The target is a PqqD family protein from Sulfolobaceae.

Target sequence: MELKKRIKLKEEKFGVVVFDTETEKVFVTNNIGKEIIEKLKEGKNLNQIVDELVKEYEEDSEQIRKDVNEFIEQLKKMDLVKE

Starting antibody Fv, with heavy (HC) and light (LC) chains each numbered sequentially: VH: DVQLQESGPSLVKPSQTLSLTCSVTGDTSNIPAWSWIRKFPGNRLEYMGYVFPYDLTDYNPSLKSRISITRDTSKNQYYLDLNSVTTEDTATYYCANRKLEYWGQGTLVTVSA VL: DIVLTQSPATLSVTPGNSVSLSCRASQSVGNKLHWYQQKSHESPRLLIKAASTLVSGIPSRFSGSGSGTDFTLSINSVETEDFGMYFCQQSLDDIGTFGGGTKLEIK

The two are predicted to dock like this:
């Protein structure tokens, strides 16, 4: 799973602004979403992303997995990722 | 049903800042990003850059140290500032949407002492 | 940068004849190639988008073909109102580039 190459990103203090240059739609996310996007750009899969976030935030792995899954599903609905 | 019009000075001195305004009227609900293009003497066109919400911009690399494109959505206006102009910046300047579907009439700006 | 080379630089035609204008890209742009017309003292007007899609309101005598690196704008039975400059533009890059143009003039 990876981000589509047509996407531009602008880092902000609150997170990141994602711009789809083909559809001209904007997606805005917080700092956790920013980290997920960065890991997708690095080619990491869902399990790798979850494992790293669990380690980084020292939180319940079940909750982090749920949050990551929800975020990834939102990206899919907006056609921002390819499998 | 979208109309664009450029306004600003037609004569600018070298080393000054060229500042232009694009005024947009009509239904822009599906047009989030706005751009500037210029046409040099000799019919060469150059895409200068664009602005999108949250001040997301992208600029032609040849201009990125000198160009600023900004917006005021409350006025439906978009602005070009080009710093440190030379006679080589003499061109007709157009505003348009980012996908270049709607264009203003163009305004000739001459850079001369 | 993706360079778009248009040929010929000038094309002289008698009204009623058909012409073809070429745009060649230095690397593949897929179908992200668009055609514009600019008459004297007017702004550019989009004619063809995505290589072959005719824009609403543009006369059907205009058509586009090609993909990748080689693109053609065809005008069937040129009319006097068609004289002017024609530009191709690629949008594969976010800041796209234009070709140098072809001047269509009366023979």
């Amino acid at each position: 799973m990876e981000l589509k190459k047509r996407i531009k990103l602008k880092e902000e203090k609150f997170g990141v602004v994602v711009f789809d240059t083909e559809t001209e739609k904007v997606f805005v996310t917080n700092n956790i979403g920013k980290e997920i996007i960065e890991k997708l750009k690095e080619g990491k899969n869902l399990n790798q992303i979850v494992d790293e976030l669990v380690k980084e935030y020292e939180e319940d792995s079940e909750q982090i997995r749920k949050d990551v899954n929800e975020f990834i599903e939102q990206l899919k609905k907006m056609d921002l990722v390819k499998e | 049903d979208v109309q664009l019009q450029e306004s600003g000075p037609s004569l600018v001195k070298p080393s000054q800042t060229l500042s232009l305004t694009c005024s947009v009227t009509g239904d822009t609900s599906n047009i989030p990003a706005w751009s500037w293009i210029r046409k040099f003497p000799g019919n060469r066109l150059e895409y200068m850059g664009y602005v999108f919400p949250y001040d997301l911009t992208d600029y032609n690399p040849s201009l990125k140290s000198r160009i600023s494109i900004t917006r005021d959505t409350s006025k439906n206006q978009y602005y070009l500032d080009l710093n440190s102009v030379t006679t080589e910046d003499t061109a007709t300047y157009y505003c348009a949407n980012r996908k270049l579907e709607y264009w203003g009439q163009g305004t000739l700006v001459t850079v001369s002492a | 940068d993706i360079v778009l080379t248009q040929s010929p630089a000038t094309l002289s035609v008698t009204p009623g004849n058909s012409v073809s204008l070429s745009c060649r890209a230095s690397q593949s742009v897929g179908n992200k190639l668009h055609w514009y017309q600019q008459k004297s003292h007017e702004s550019p007007r989009l004619l063809i988008k995505a290589a072959s899609t005719l824009v609403s309101g543009i006369p059907s005598r205009f058509s586009g073909s090609g993909s990748g690196t080689d693109f053609t704008l065809s005008i069937n039975s040129v009319e006097t109102e068609d004289f002017g400059m024609y530009f191709c533009q690629q949008s594969l890059d976010d800041i796209g580039t234009f070709g140098g143009g072809t001047k269509l003039e009366i023979k």

All structures and binding effects here are computed rather than measured.

## Mutant 1

With HC p.Arg98Thr introduced, predicted affinity falls. In the parent, this CDR-H3 arginine lies against target Phe19, Thr21 and Glu24, hydrogen-bonding to the Thr21 backbone and forming a salt bridge with Glu24. A short, neutral threonine probably cannot do the same, though the mutant's pose is too uncertain to tell.

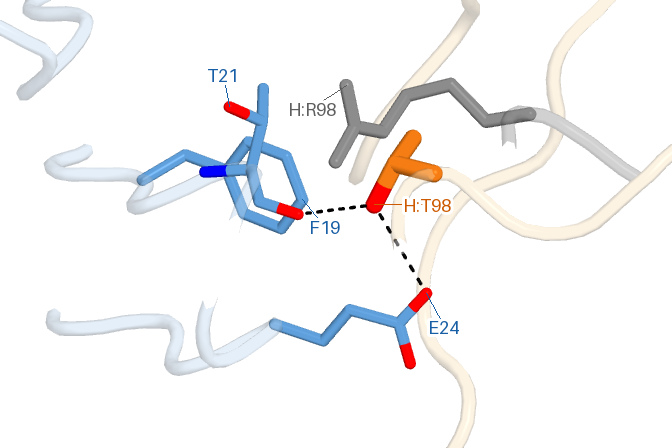
HC p.Arg98Thr, with the old side chain gray, the new one orange, and target Phe19, Thr21 and Glu24 blue. The close-ups each come from a single predicted structure, whose polar contacts are dashed; the text counts only contacts that most of the models share.

## Mutant 2

HC p.Tyr50Ala/p.Leu56Ile/p.Arg98Asp is predicted to bind more loosely than the parent. HC Ala50 and Ile56 both lose target Phe19, the isoleucine settling along Lys8 to Lys10 and Val17 as the pose shifts. HC Asp98 puts a negative charge beside target Glu24. Repulsion there is plausible, but cannot be separated from the other changes.

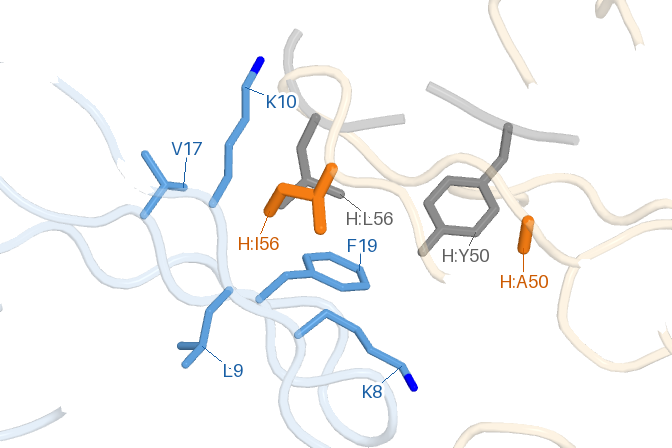
HC p.Tyr50Ala/p.Leu56Ile with target Lys8, Leu9, Lys10, Val17 and Phe19.

## Mutant 3

Modelled engagement of the target is essentially unchanged by HC p.Tyr54Leu, and the parent stays. The CDR-H2 tyrosine covers target Val17, Val26 and Val28 and makes a backbone hydrogen bond to Lys10, whereas leucine only grazes Val17 and Val28. The contacts do not explain why this costs so little.

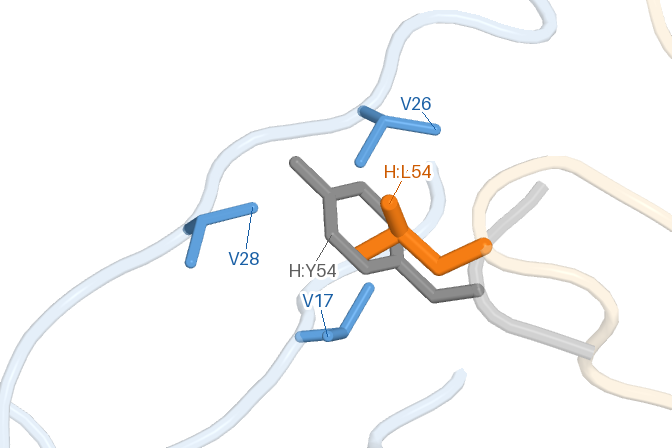
HC p.Tyr54Leu with target Val17, Val26 and Val28.

## Mutant 4

After HC p.Tyr50Gly/LC p.Asp94Gly, the binder is expected to lose affinity. The glycines remove the HC ring that meets target Phe19 and the LC carboxylate that pairs with target Lys8. The pose shifts, and HC Arg98 loses its hydrogen bond to target Thr21. Either substitution could be responsible.

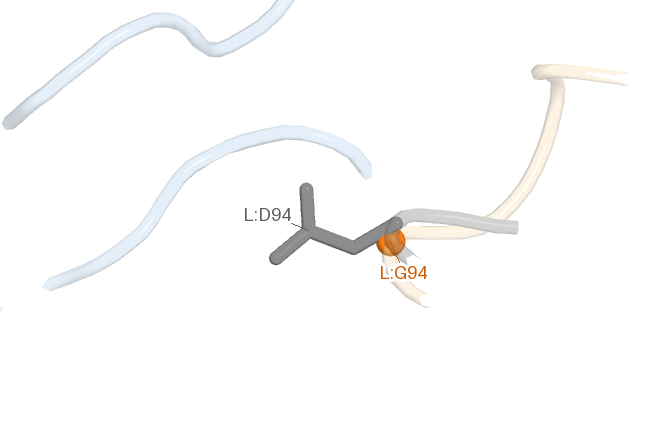
LC p.Asp94Gly, with the parent superposed on the new pose and no target residue near enough to draw.

## Mutant 5

Against the parent, HC p.Leu56Tyr ranks higher for predicted binding and is carried forward. Tyrosine keeps the contacts with target Lys10 and Phe19 and adds Lys8. Its broad ring probably suits the lysine methylenes and the neighbouring phenyl group, outweighing the packing lost between HC Arg98 and target Phe19 and between LC Asp94 and target Lys8.

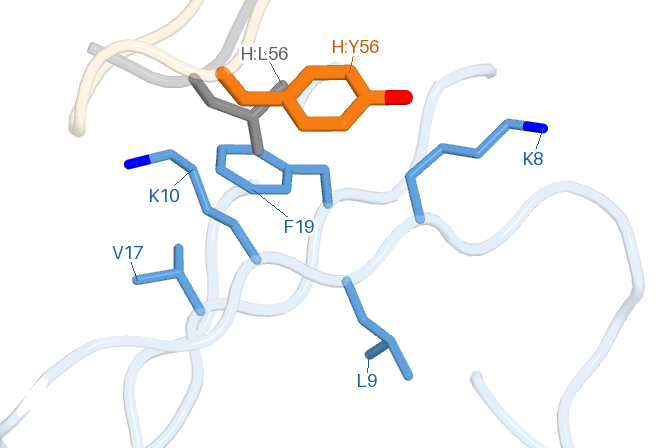
HC p.Leu56Tyr with target Lys8, Leu9, Lys10, Val17 and Phe19.

## Mutant 6

Applied to the new parent, HC p.Arg98Ser disfavors modelled binding. Serine hydrogen-bonds to target Glu24, but gives up the salt bridge and the hold on Thr21. A small hydroxyl alone seems a poor exchange here.

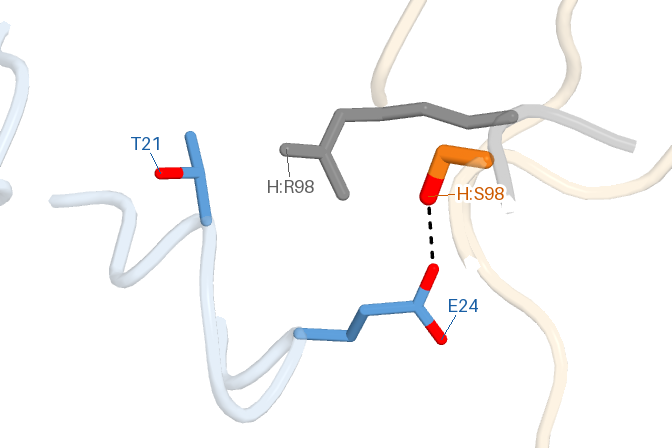
HC p.Arg98Ser with target Thr21 and Glu24.

## Mutant 7

With LC p.Lys32Arg in place, computed affinity holds about steady. Either base forms a salt bridge from CDR-L1 to target Glu22, suggesting that charge matters more than the shape carrying it. The parent keeps its lysine.

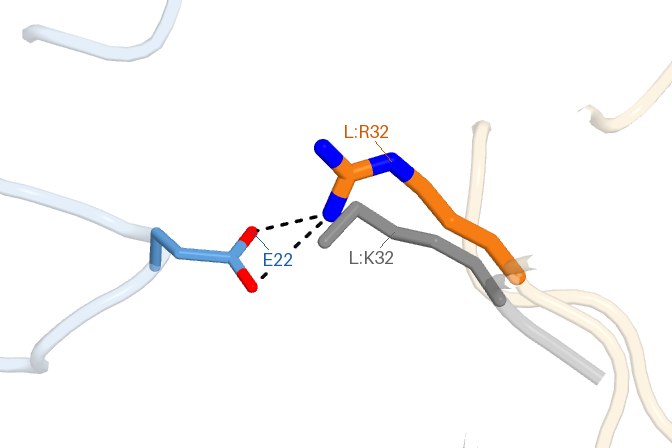
LC p.Lys32Arg with target Glu22.

## Mutant 8

HC p.Tyr54Phe/p.Tyr56His comes out looser than the parent in the prediction. In a shifted pose, HC Phe54 retains target Phe14, Val17 and Val28 but loses Val26 and the backbone hydrogen bond to Lys10. HC His56 trades target Lys8 and Phe19 for a hydrogen bond to Glu12. Reduced packing at either site could account for the decline.

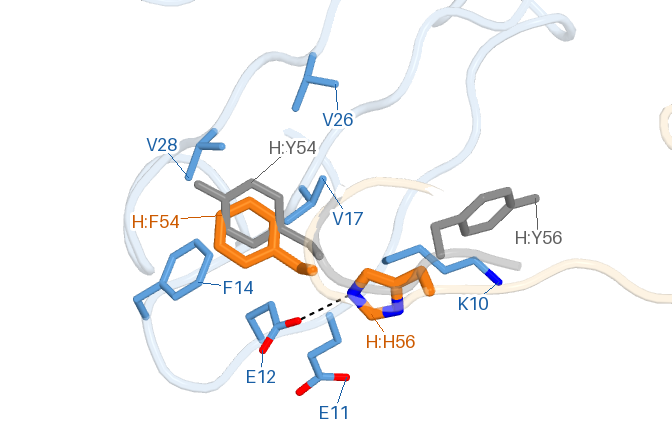
HC p.Tyr54Phe/p.Tyr56His with target Lys10, Glu12, Phe14, Val17, Val26 and Val28.

## Mutant 9

For HC p.Tyr54Glu/HC p.Tyr56Val/LC p.Lys32Gln, predicted engagement wanes. HC Glu54 brings a charge to a hydrophobic patch and keeps only target Val17. HC Val56 reaches target Lys10 and Val17 but not Lys8 or Phe19, and neutral LC Gln32 lets go of target Glu22. Each is a plausible cost.

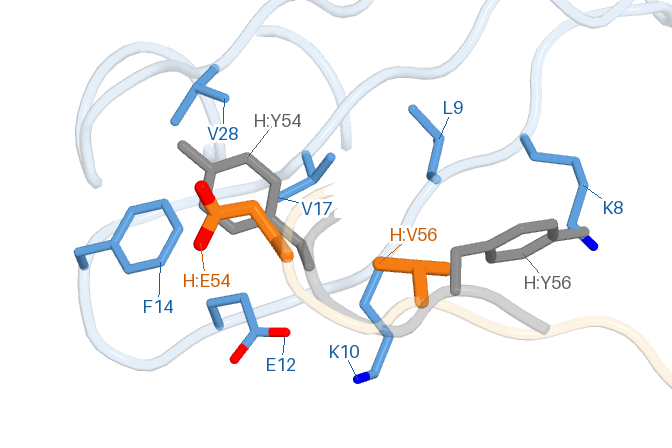
HC p.Tyr54Glu/p.Tyr56Val with target Lys8, Lys10, Phe14, Val17 and Val28.

## Mutant 10

After HC p.Tyr54Trp, the binder shows a computed loss of affinity. Tryptophan preserves the backbone hydrogen bond to target Lys10 and the packing against Phe14, Val17 and Val28, losing only Val26. Leucine loses more without penalty in the earlier parent, so contacts alone do not explain this. The indole may simply be too bulky.

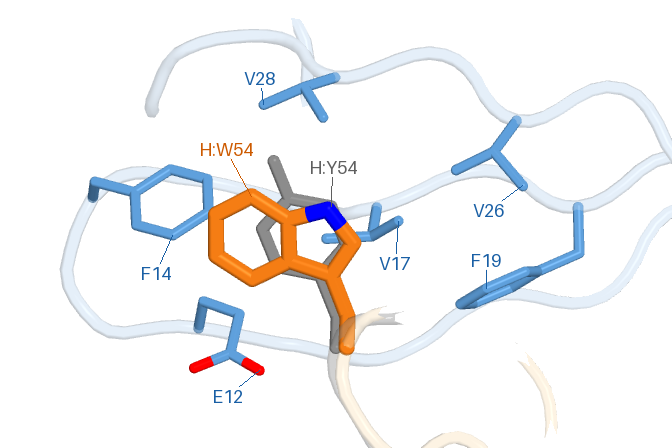
HC p.Tyr54Trp with target Phe14, Val17, Phe19, Val26 and Val28.

## Mutant 11

Compared with the parent, HC p.Pro32Ile/p.Arg98His ranks higher for predicted binding, and both substitutions are kept. HC Ile32, in CDR-H1, rests against target Glu24 as proline does. HC His98 replaces the salt bridge to Glu24 with a hydrogen bond and leaves target Thr21, which HC Tyr50 and Phe52 now touch.

Serine at HC 98 also hydrogen-bonds to Glu24 yet fares worse, so that bond is not the whole explanation. The gain may come from the imidazole's fit, the isoleucine, or both.

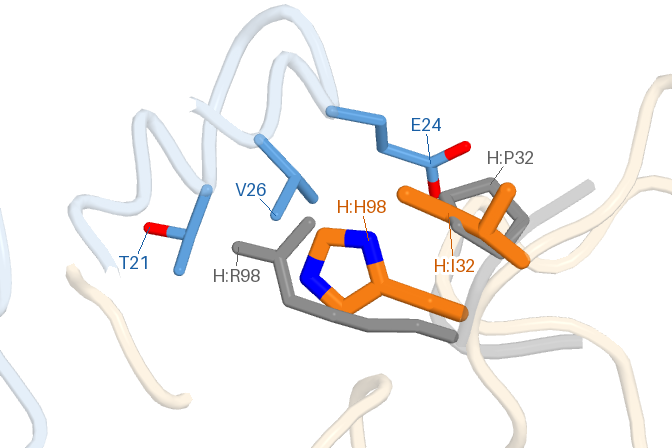
HC p.Pro32Ile/p.Arg98His with target Thr21, Glu24 and Val26.

## Mutant 12

On this parent, HC p.Phe52Leu/p.Tyr54Trp strongly disfavors modelled binding. The parent's HC Phe52 spans target Phe19, Thr21 and Glu24, while HC Tyr54 covers the hydrophobic patch. Removing the phenyl ring may compound the tryptophan penalty seen earlier, but the mutant cannot be placed reliably.

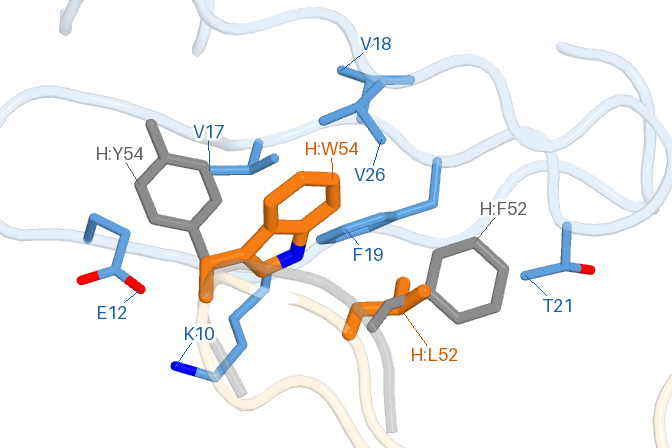
HC p.Phe52Leu/p.Tyr54Trp superposed on the parent's pose, with target Lys10, Val17, Phe19, Thr21 and Val26.

## Mutant 13

HC p.Tyr56Gln/LC p.Lys32Asn is predicted to bind far more loosely than the parent. Like histidine before it, HC Gln56 hydrogen-bonds to target Glu12 and abandons Lys8 and Phe19. LC Asn32 loses the salt bridge to target Glu22, and the pose shifts. Weakening two separate anchors may explain the size of the drop.

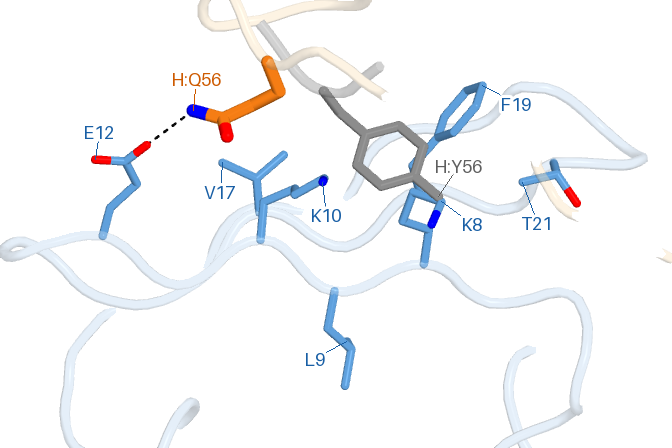
HC p.Tyr56Gln with target Lys8, Lys10, Glu12, Val17 and Phe19.

## Mutant 14

With HC p.Tyr54Val/p.Asp55Tyr/p.His98Asn, computed engagement falls sharply. In the parent, HC Tyr54 covers target Phe14, Val17 and Val28, HC Asp55 brushes target Lys10, and HC His98 bonds to target Glu24. Two contacting side chains shrink while a marginal one grows, but without a trustworthy pose the cause remains open.

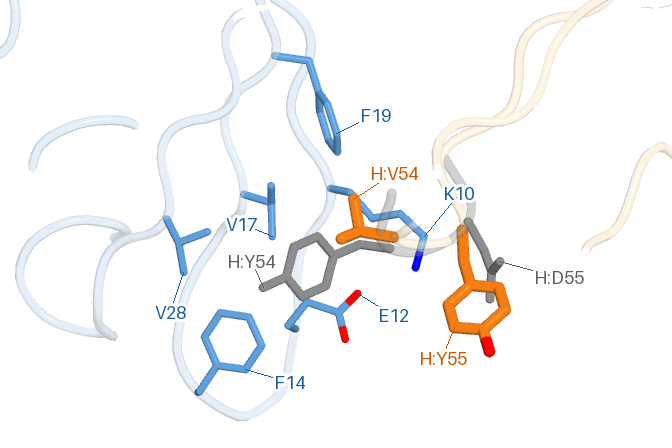
HC p.Tyr54Val/p.Asp55Tyr superposed on the parent's pose, with target Lys10, Phe14, Val17 and Val28.

## Mutant 15

After LC p.Leu92Tyr, expected affinity is on a par with the parent, which is retained. The CDR-L3 leucine makes no persistent contact, while tyrosine gains a backbone hydrogen bond to target Arg6. That bond apparently adds little by itself.

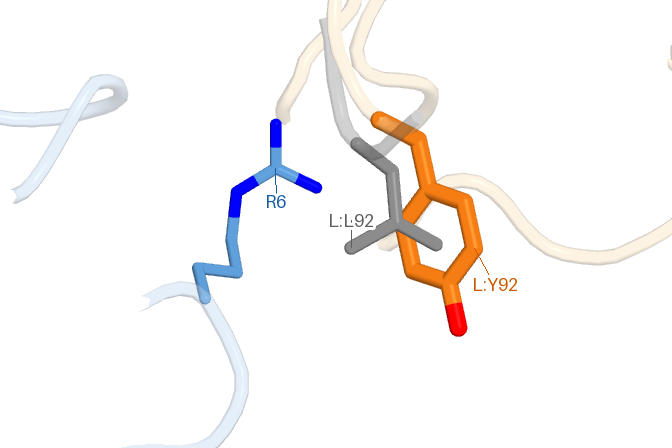
LC p.Leu92Tyr with target Arg6.

## Mutant 16

Set against the parent, LC p.Ser91Glu/p.Leu92Tyr/p.Asp93Glu ranks higher for predicted binding and becomes the new parent. None of the three original residues engages the target consistently. Now LC Glu91 makes a salt bridge and a backbone hydrogen bond to target Arg6. LC Tyr92 lies against target Lys5 with a backbone hydrogen bond, and LC Glu93 just brushes target Arg6.

Since the tyrosine alone is neutral, the new charge pair is an attractive explanation, though its contribution is not isolated.

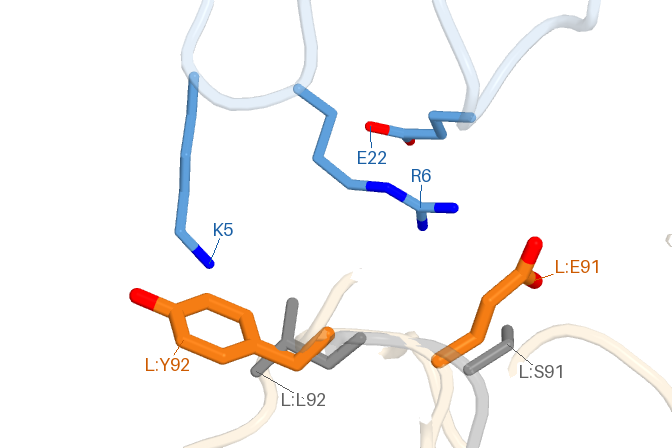
LC p.Ser91Glu/p.Leu92Tyr with target Lys5, Arg6 and Glu22.

## Mutant 17

Applied to the parent, HC p.Ala33Leu/LC p.Glu91Trp heavily disfavors computed binding. LC Trp91 packs against target Arg6 and Glu22 and keeps the backbone hydrogen bond, but forfeits the salt bridge. HC Leu33 reaches target Thr21 and Glu24, while HC Phe52 moves off them onto target Val17 and Val26. Lost charge pairing, displacement of that ring, or both may outweigh the added packing.

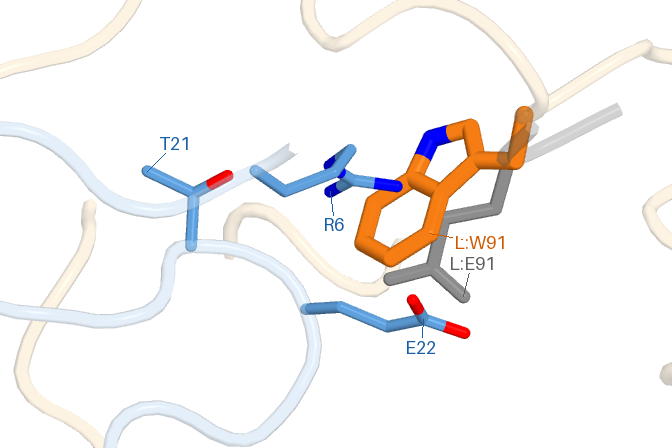
LC p.Glu91Trp with target Arg6, Thr21 and Glu22.

## Mutant 18

With LC p.Asp94Asn introduced, predicted affinity drops. The amide keeps the hydrogen bond to target Thr21 but loses the salt bridge to Arg6 and the contact with Lys8. LC Glu91 also loses its backbone bond to target Arg6. Because side-chain size hardly changes, the charge is probably what matters.

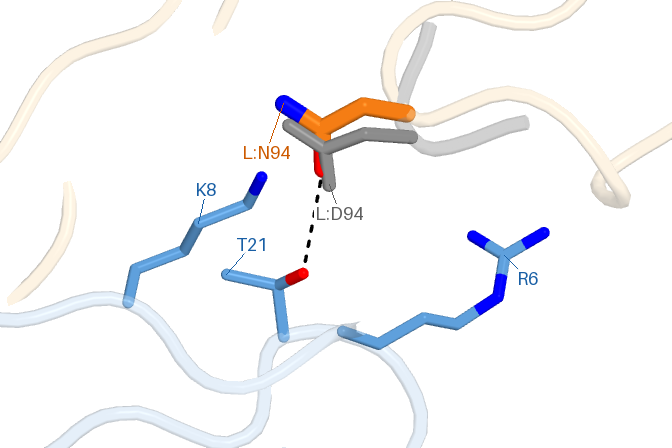
LC p.Asp94Asn with target Arg6, Lys8 and Thr21.

## What the target wants

The best design is mutant 16, which carries HC p.Pro32Ile/p.Leu56Tyr/p.Arg98His and LC p.Ser91Glu/p.Leu92Tyr/p.Asp93Glu. Its predicted binding is far better than that of the start, and its interface is modelled with confidence.

Final sequence: VH: DVQLQESGPSLVKPSQTLSLTCSVTGDTSNIIAWSWIRKFPGNRLEYMGYVFPYDYTDYNPSLKSRISITRDTSKNQYYLDLNSVTTEDTATYYCANHKLEYWGQGTLVTVSA VL: DIVLTQSPATLSVTPGNSVSLSCRASQSVGNKLHWYQQKSHESPRLLIKAASTLVSGIPSRFSGSGSGTDFTLSINSVETEDFGMYFCQQEYEDIGTFGGGTKLEIK

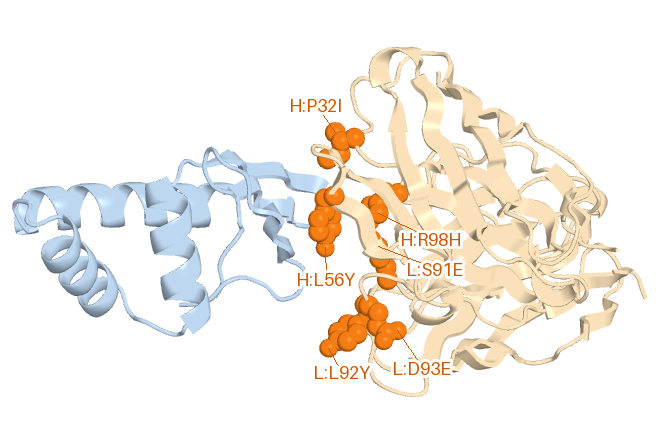
The final complex, with the target pale blue, the binder pale orange and side chains differing from the start as orange spheres.

The predictions favor an aromatic CDR-H2 across the target's strands. HC Phe52 covers target Phe19, Thr21 and Glu24, with HC Tyr50 alongside. HC Tyr56, the one gain traced to a single substitution, spans target Lys8, Lys10 and Phe19. HC 54, over target Val17 and Val28, suits tyrosine and tolerates leucine in the starting design, but disfavors tryptophan.

Around this core, they favor complementary polar groups: acids at LC 91 and 94 for target Arg6, and lysine or arginine at LC 32 for target Glu22, whose backbone also bonds to HC Lys99. Target Glu24 is best served by HC His98 together with HC Ile32. Arginine at HC 98 does better than serine or threonine.

The models argue against neutralizing LC Asp94 or putting a small residue at HC 98. On the less direct evidence of combined substitutions, they also discourage stripping the rings from HC 50, 52 and 56, removing the charge at LC 32, placing an acid beside target Glu24, and adding hydrophobic bulk at HC 33 and LC 91.